Student: The target is an SCP domain-containing protein from Propionibacteriaceae.

Target sequence: MNRSGKSLVSTAIASAVLGVASMSAPVASAAVQEMNPQEQEVLRLVNVERAKAGCGPVAENPALASSARAHSTDMAQNNYFSHTSQDGRSPFERMRAAGYTGSRMAENIAAGQPTPAAVMESWMNSAGHRANILNCAYTDLGVGYATGGQYGTYWTQNFGG

Starting nanobody: QVQLVETGGGSVQAGDSLTLSCAASERISSIYVMGWYRQVPGKEREPVAALWPKYDYTNYADSVEGRFTISRDNAKNTMYLRMSSLKPEDTAVYYCAAIRRGGWPDEIDYWGQGTQVTVSS

Tutor: The structures are modelled, so every binding effect here is a prediction rather than a measurement.

Student: Numbering sequentially along each chain, what does W52Q+G102M do to the nanobody?

Tutor: This candidate is expected to be a much weaker binder. In the starting design, Trp52 in CDR2 lies against target Gly112, Gln113 and Pro114, while the backbone of Gly102 in CDR3 hydrogen-bonds to target Ser122. Glutamine gives up a broad aromatic surface, and methionine may crowd the target helix. No reliable pose emerges, so both explanations are inferences.

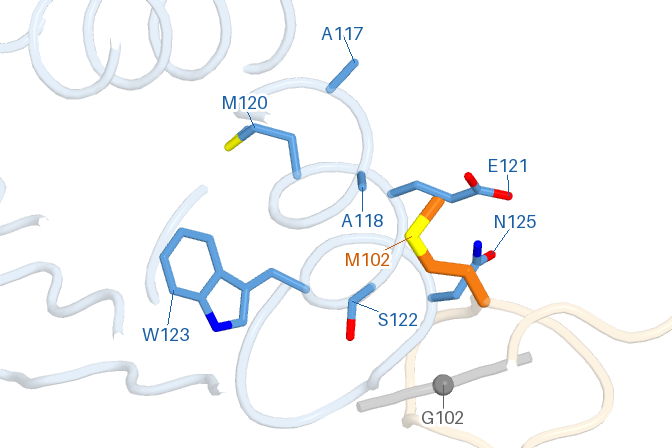
G102M is overlaid on the earlier pose, with the old residue gray, the new one orange and target residues, including Glu121 and Ser122, blue. Each close-up shows one of several predicted models, with close polar atoms joined by dashes; some don't hold up in repeat predictions, and the text doesn't count them.

Student: What about N59F+D106Y?

Tutor: The modelled interaction gets much weaker. Binder Asn59 in CDR2 hydrogen-bonds to the backbone of target Gly112 and Tyr151. Binder Asp106 in CDR3 touches target Phe81 and bonds to His129. The replacements cannot be placed with confidence, but large rings plausibly fit poorly where short polar groups make these bonds.

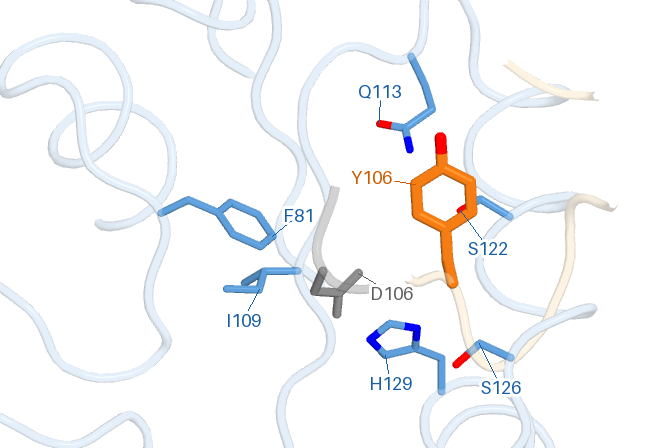
D106Y is overlaid on the earlier pose near target Phe81 and His129.

Student: How does Y57V+P105I fare?

Tutor: It is computed to be strongly unfavorable, with no dependable bound arrangement. Binder Tyr57 in CDR2 originally rests on target Pro114, and binder Pro105 in CDR3 nestles against target Phe81, Ala111 and Tyr151. Valine may lack the reach of tyrosine, while isoleucine stays hydrophobic but removes proline's restraint on the loop.

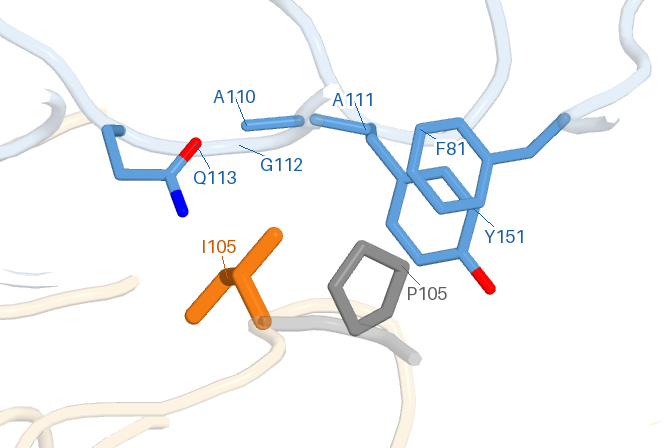
P105I is shown with target Phe81, Ala111 and Tyr151.

Student: And changing adjacent glycines with G102R+G103M?

Tutor: Expect a far weaker binder. The binder's Gly102 holds its backbone close to target Ser122, and its Gly103 only grazes target Ser122, Ser126 and His129. The new contacts are uncertain. Two long side chains could obstruct that close approach or disfavor a bend that glycine adopts easily.

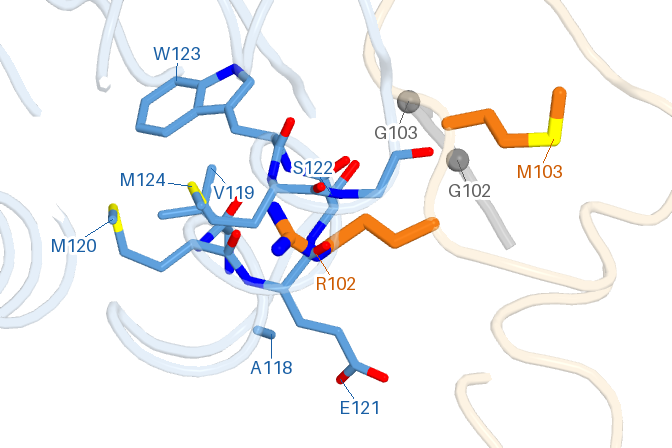
G102R+G103M is overlaid on the earlier pose beside target Glu121, Ser122 and Trp123.

Student: What happens with G103P+P105K?

Tutor: The modelled interaction weakens sharply, and no convincing pose remains. Proline would stiffen the binder's backbone near target Ser122, while lysine would bring a charge to the hydrophobic patch around target Phe81 and Ala111. Either could also unsettle the intervening binder Trp104, whose backbone bonds to target Ala111, Gln113 and Ser122.

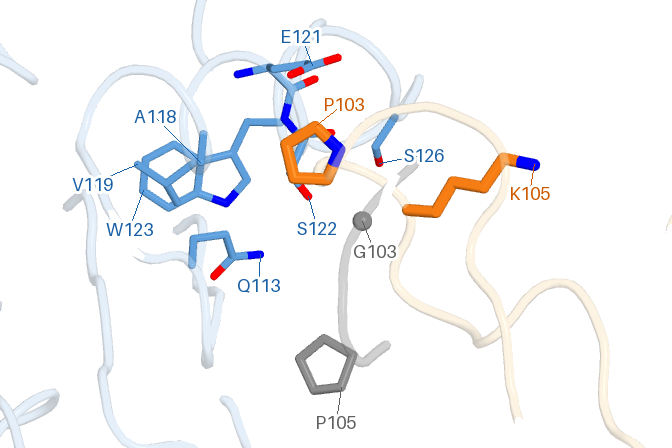
G103P+P105K is overlaid on the earlier pose near target Gln113, Ser122 and Ser126.

Student: How about N59M+E107L?

Tutor: That pair is computed to be highly unfavorable. Methionine lacks the amide with which binder Asn59 bonds to the target backbone, and leucine cannot reproduce the bond from Glu107 in CDR3 to target Ser126. Losing these polar links is a reasonable explanation, though there is no trustworthy structure to confirm it.

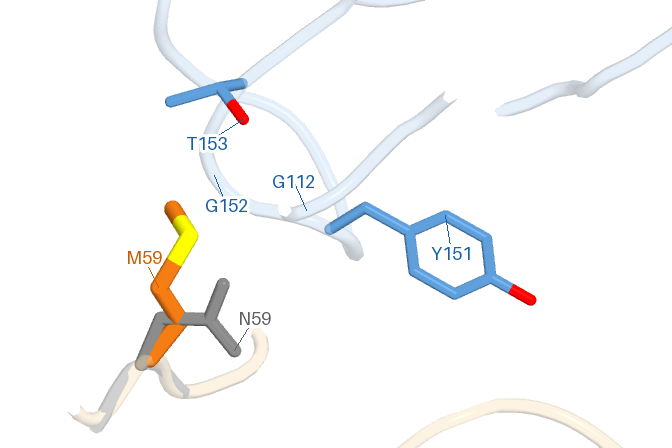
N59M is overlaid on the earlier pose beside target Gly112 and Tyr151.

Student: What does Y55T+G102A give?

Tutor: A much weaker predicted binder, whose placement is unresolved. Tyr55 in CDR2 covers target Pro114 and Ala118 and hydrogen-bonds to Glu121. Threonine keeps a hydroxyl but is probably too short to do both jobs. Even a methyl group at binder position 102 might disturb the approach to target Ser122, but the two effects cannot be separated.

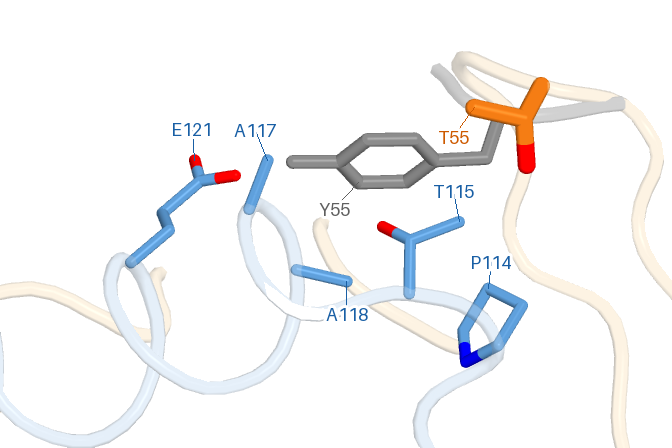
Y55T is overlaid on the earlier pose with target Pro114, Ala118 and Glu121.

Student: And Y57H+R101I?

Tutor: This candidate is expected to be a stronger binder and becomes the working design. Binder His57 keeps a ring against target Pro114. In CDR3, Arg101 touches target Asn125, whereas Ile101 meets Glu121 as well, perhaps fitting the helix surface more closely. Binder Asn59 loses its bond to target Gly112, yet the pair comes out ahead. Neither mutation can take the credit alone.

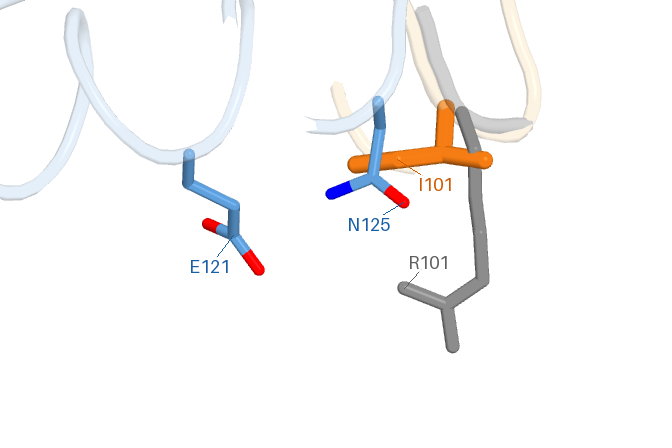
R101I is shown with target Glu121 and Asn125.

Student: From that working design, what does Y55N+G102N do?

Tutor: It makes the modelled interaction far weaker, leaving no clear pose. Asparagine can form hydrogen bonds, but at binder position 55 it lacks the ring that covers target Pro114 and Ala118. At binder position 102, it adds bulk where the backbone meets target Ser122. Polarity alone may not replace the original shapes.

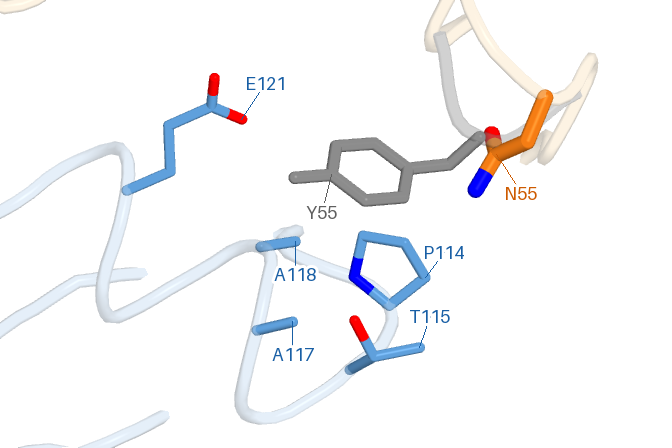
Y55N is overlaid on the earlier pose near target Pro114, Ala118 and Glu121.

Student: What comes of N59H+P105A?

Tutor: It is computed to be very unfavorable. Binder His59 bonds to the backbone of target Gln150 instead of Tyr151, and leans on Tyr151. Binder Ala105 retains proline's partners, target Phe81, Ala111 and Tyr151.

Elsewhere, framework Tyr37 loses its hydrogen bond and packing with target Tyr151, and framework Glu46 loses its bond to target Gln150. New contacts appear, including binder Tyr32 with target Ser122 and binder Trp104 with target Tyr151, but they apparently do not compensate. This suggests a shift in fit that extends beyond the mutated sites.

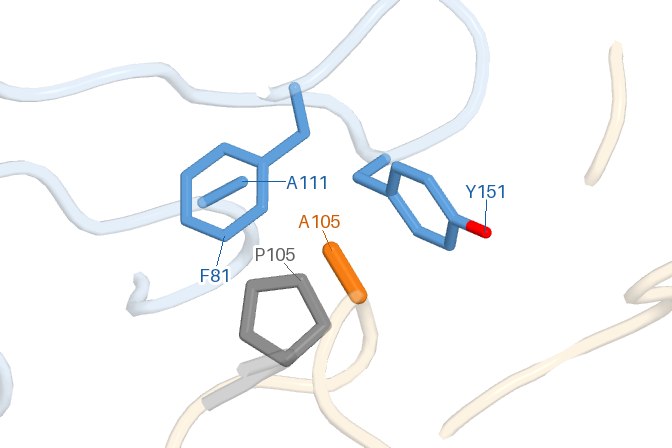
P105A is shown with target Phe81, Ala111 and Tyr151.

Student: How does H57Y+G102Y compare?

Tutor: The candidate is expected to bind much more weakly, and its position on the target is uncertain. Binder Tyr57 already sits against target Pro114 in the starting design, so suspicion falls mainly on binder Tyr102. Its large ring may prevent the backbone from reaching target Ser122.

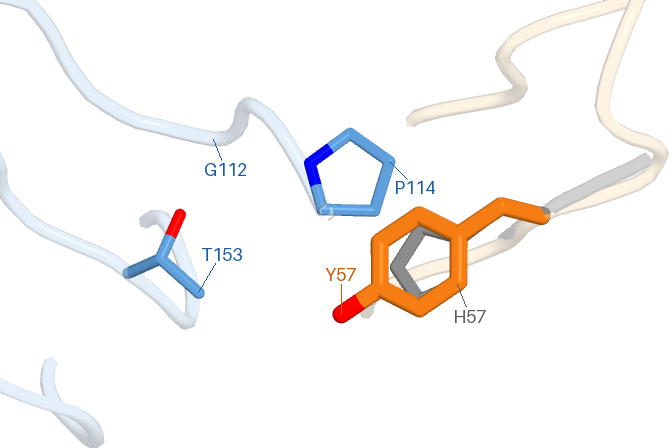
H57Y is overlaid on the earlier pose beside target Gly112 and Pro114.

Student: And N59Y+P105L?

Tutor: The modelled interaction gets much weaker, without a reliable pose. Both mutations enlarge binder residues that meet target Tyr151: Asn59 bonds to its backbone and Pro105 rests against it. Crowding around that target loop is a possible cause.

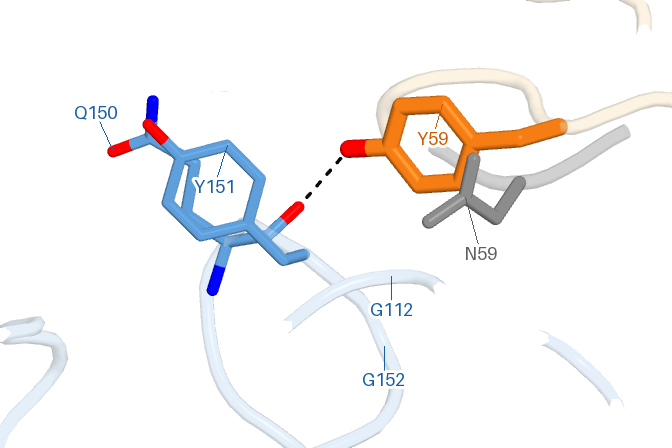
N59Y is shown with target Gly112, Gln150 and Tyr151.

Student: What is the effect of Y32F+I101R?

Tutor: It is computed to be favorable, and both mutations enter the working design. In CDR1, Phe32 loses tyrosine's bond to the backbone of target Ala118 but keeps the ring against Glu121 and Ser122, so the hydroxyl seems dispensable. Restored binder Arg101 touches target Asn125 without isoleucine's contact to Glu121. Binder Trp52 also gains a bond to the backbone of target Gly112, which may help. Ile101 is evidently not required to improve on the start.

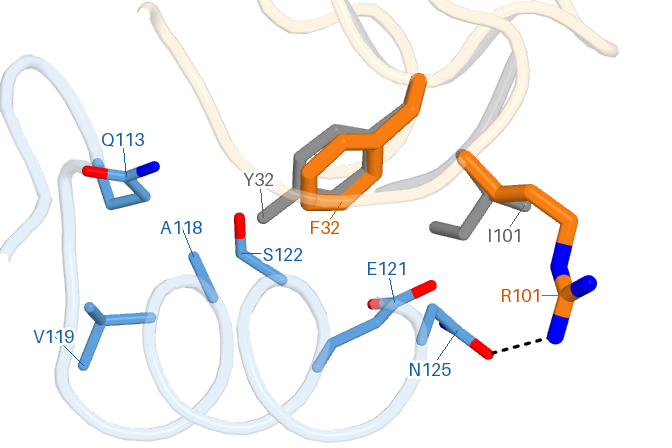
Y32F+I101R is shown with target Ala118, Glu121, Ser122 and Asn125.

Student: What about I99V+G103N?

Tutor: The modelled interaction gets stronger, and this becomes the working design. Where glycine only brushes the target, binder Asn103 hydrogen-bonds to target Ser122 and the backbone of Ile109, and lies against His129. Binder Trp104 gains contact with target Tyr151, while binder Asp106 loses its bond to target His129.

A small amide seems well suited to these polar partners. Neither isoleucine nor valine at CDR3 position 99 touches the target consistently, but an effect on loop shape remains possible.

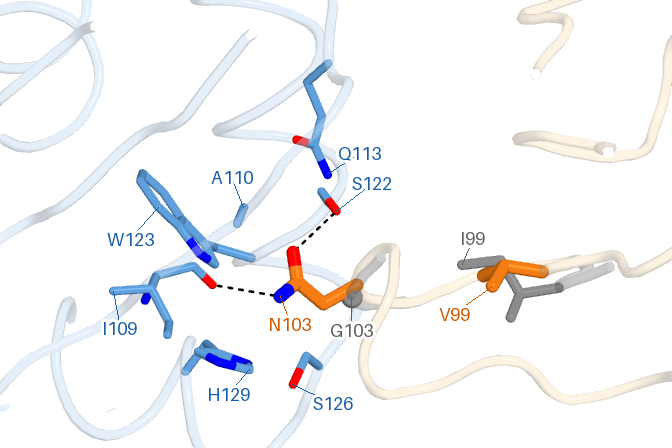
I99V+G103N is shown with target Ile109, Ser122 and His129.

Student: How does Y55R+G102D turn out?

Tutor: It is expected to be a far weaker binder, with no well-defined complex. Binder Tyr55 now spans target Pro114, Ala117 and Ala118 while bonding to Glu121. Arginine could in principle pair with that glutamate, but would sacrifice the ring's fit. Aspartate at binder position 102 adds bulk near target Ser122 and might also be repelled by Glu121.

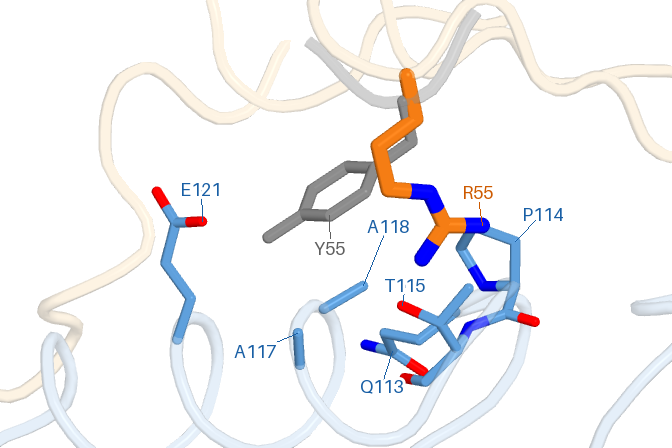
Y55R is overlaid on the earlier pose near target Pro114, Ala117, Ala118 and Glu121.

Student: And N103T+D106E?

Tutor: This pair is computed to be unfavorable, so the working design stays. Binder Thr103 touches target Ala110, Ser122 and His129, bonding to His129 and the Ser122 backbone, but lacks asparagine's link to Ile109. Binder Glu106 bonds to target His129 in place of aspartate's contact with Phe81. Meanwhile, binder Gly102 and Trp104 both lose their backbone bonds to target Ser122. The new side-chain bonds may come at the cost of a well-seated loop.

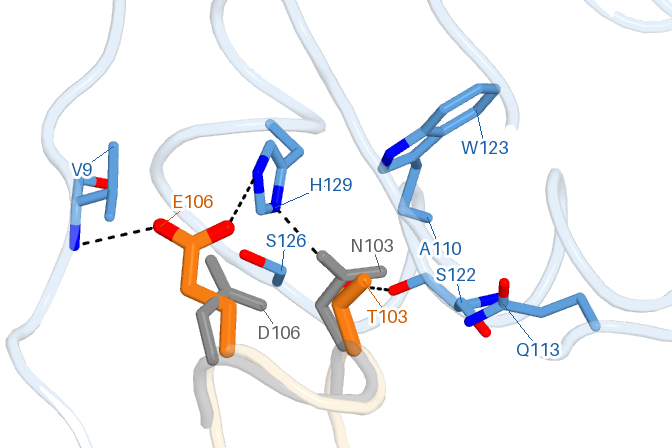
N103T+D106E is shown near target Ala110, Ser122 and His129, with the earlier binder overlaid on the new pose.

Student: Which design is best overall?

Tutor: The one carrying Y32F+Y57H+I99V+G103N, which is expected to be a much stronger binder than the start and has a confidently modelled interface.

Final sequence: QVQLVETGGGSVQAGDSLTLSCAASERISSIFVMGWYRQVPGKEREPVAALWPKYDHTNYADSVEGRFTISRDNAKNTMYLRMSSLKPEDTAVYYCAAVRRGNWPDEIDYWGQGTQVTVSS

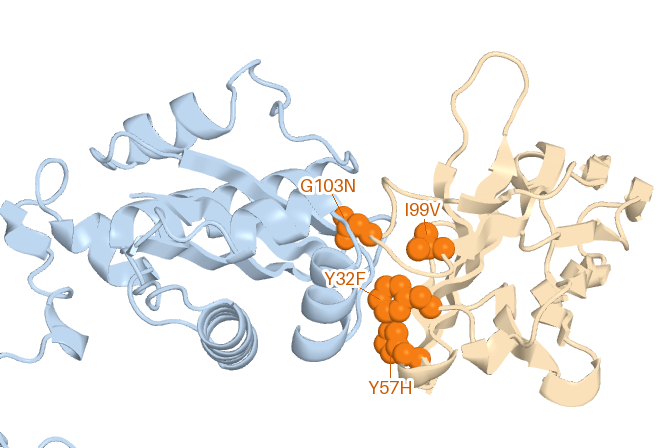
The whole final complex shows the target in pale blue and the binder in pale orange, with side chains that differ from the start as orange spheres.

Student: So what does this target want from a binder?

Tutor: The predictions favor a CDR3 whose backbone lies close to the target, with Gly102 and Trp104 bonding to target Ser122, and Trp104 also to target Ala111 and Gln113. They favor a small amide at binder position 103, reaching target Ile109, and compact Pro105 against target Phe81, Ala111 and Tyr151.

They also favor rings along the target's Pro114 loop and adjoining helix, supplied by binder Phe32, Trp52, Tyr55 and His57, with binder Lys54 forming a salt bridge to target Glu121. Around target Gln150 and Tyr151, the best model keeps the binder's short, polar Asn59 and its framework Tyr37, Pro47 and Ala61.

The predictions argue against adding a side chain at binder position 102, enlarging Asn59, replacing Tyr55 or Pro105, or trading CDR3 backbone bonds for side-chain contacts. Because the mutations come in pairs, each single-position preference remains an inference.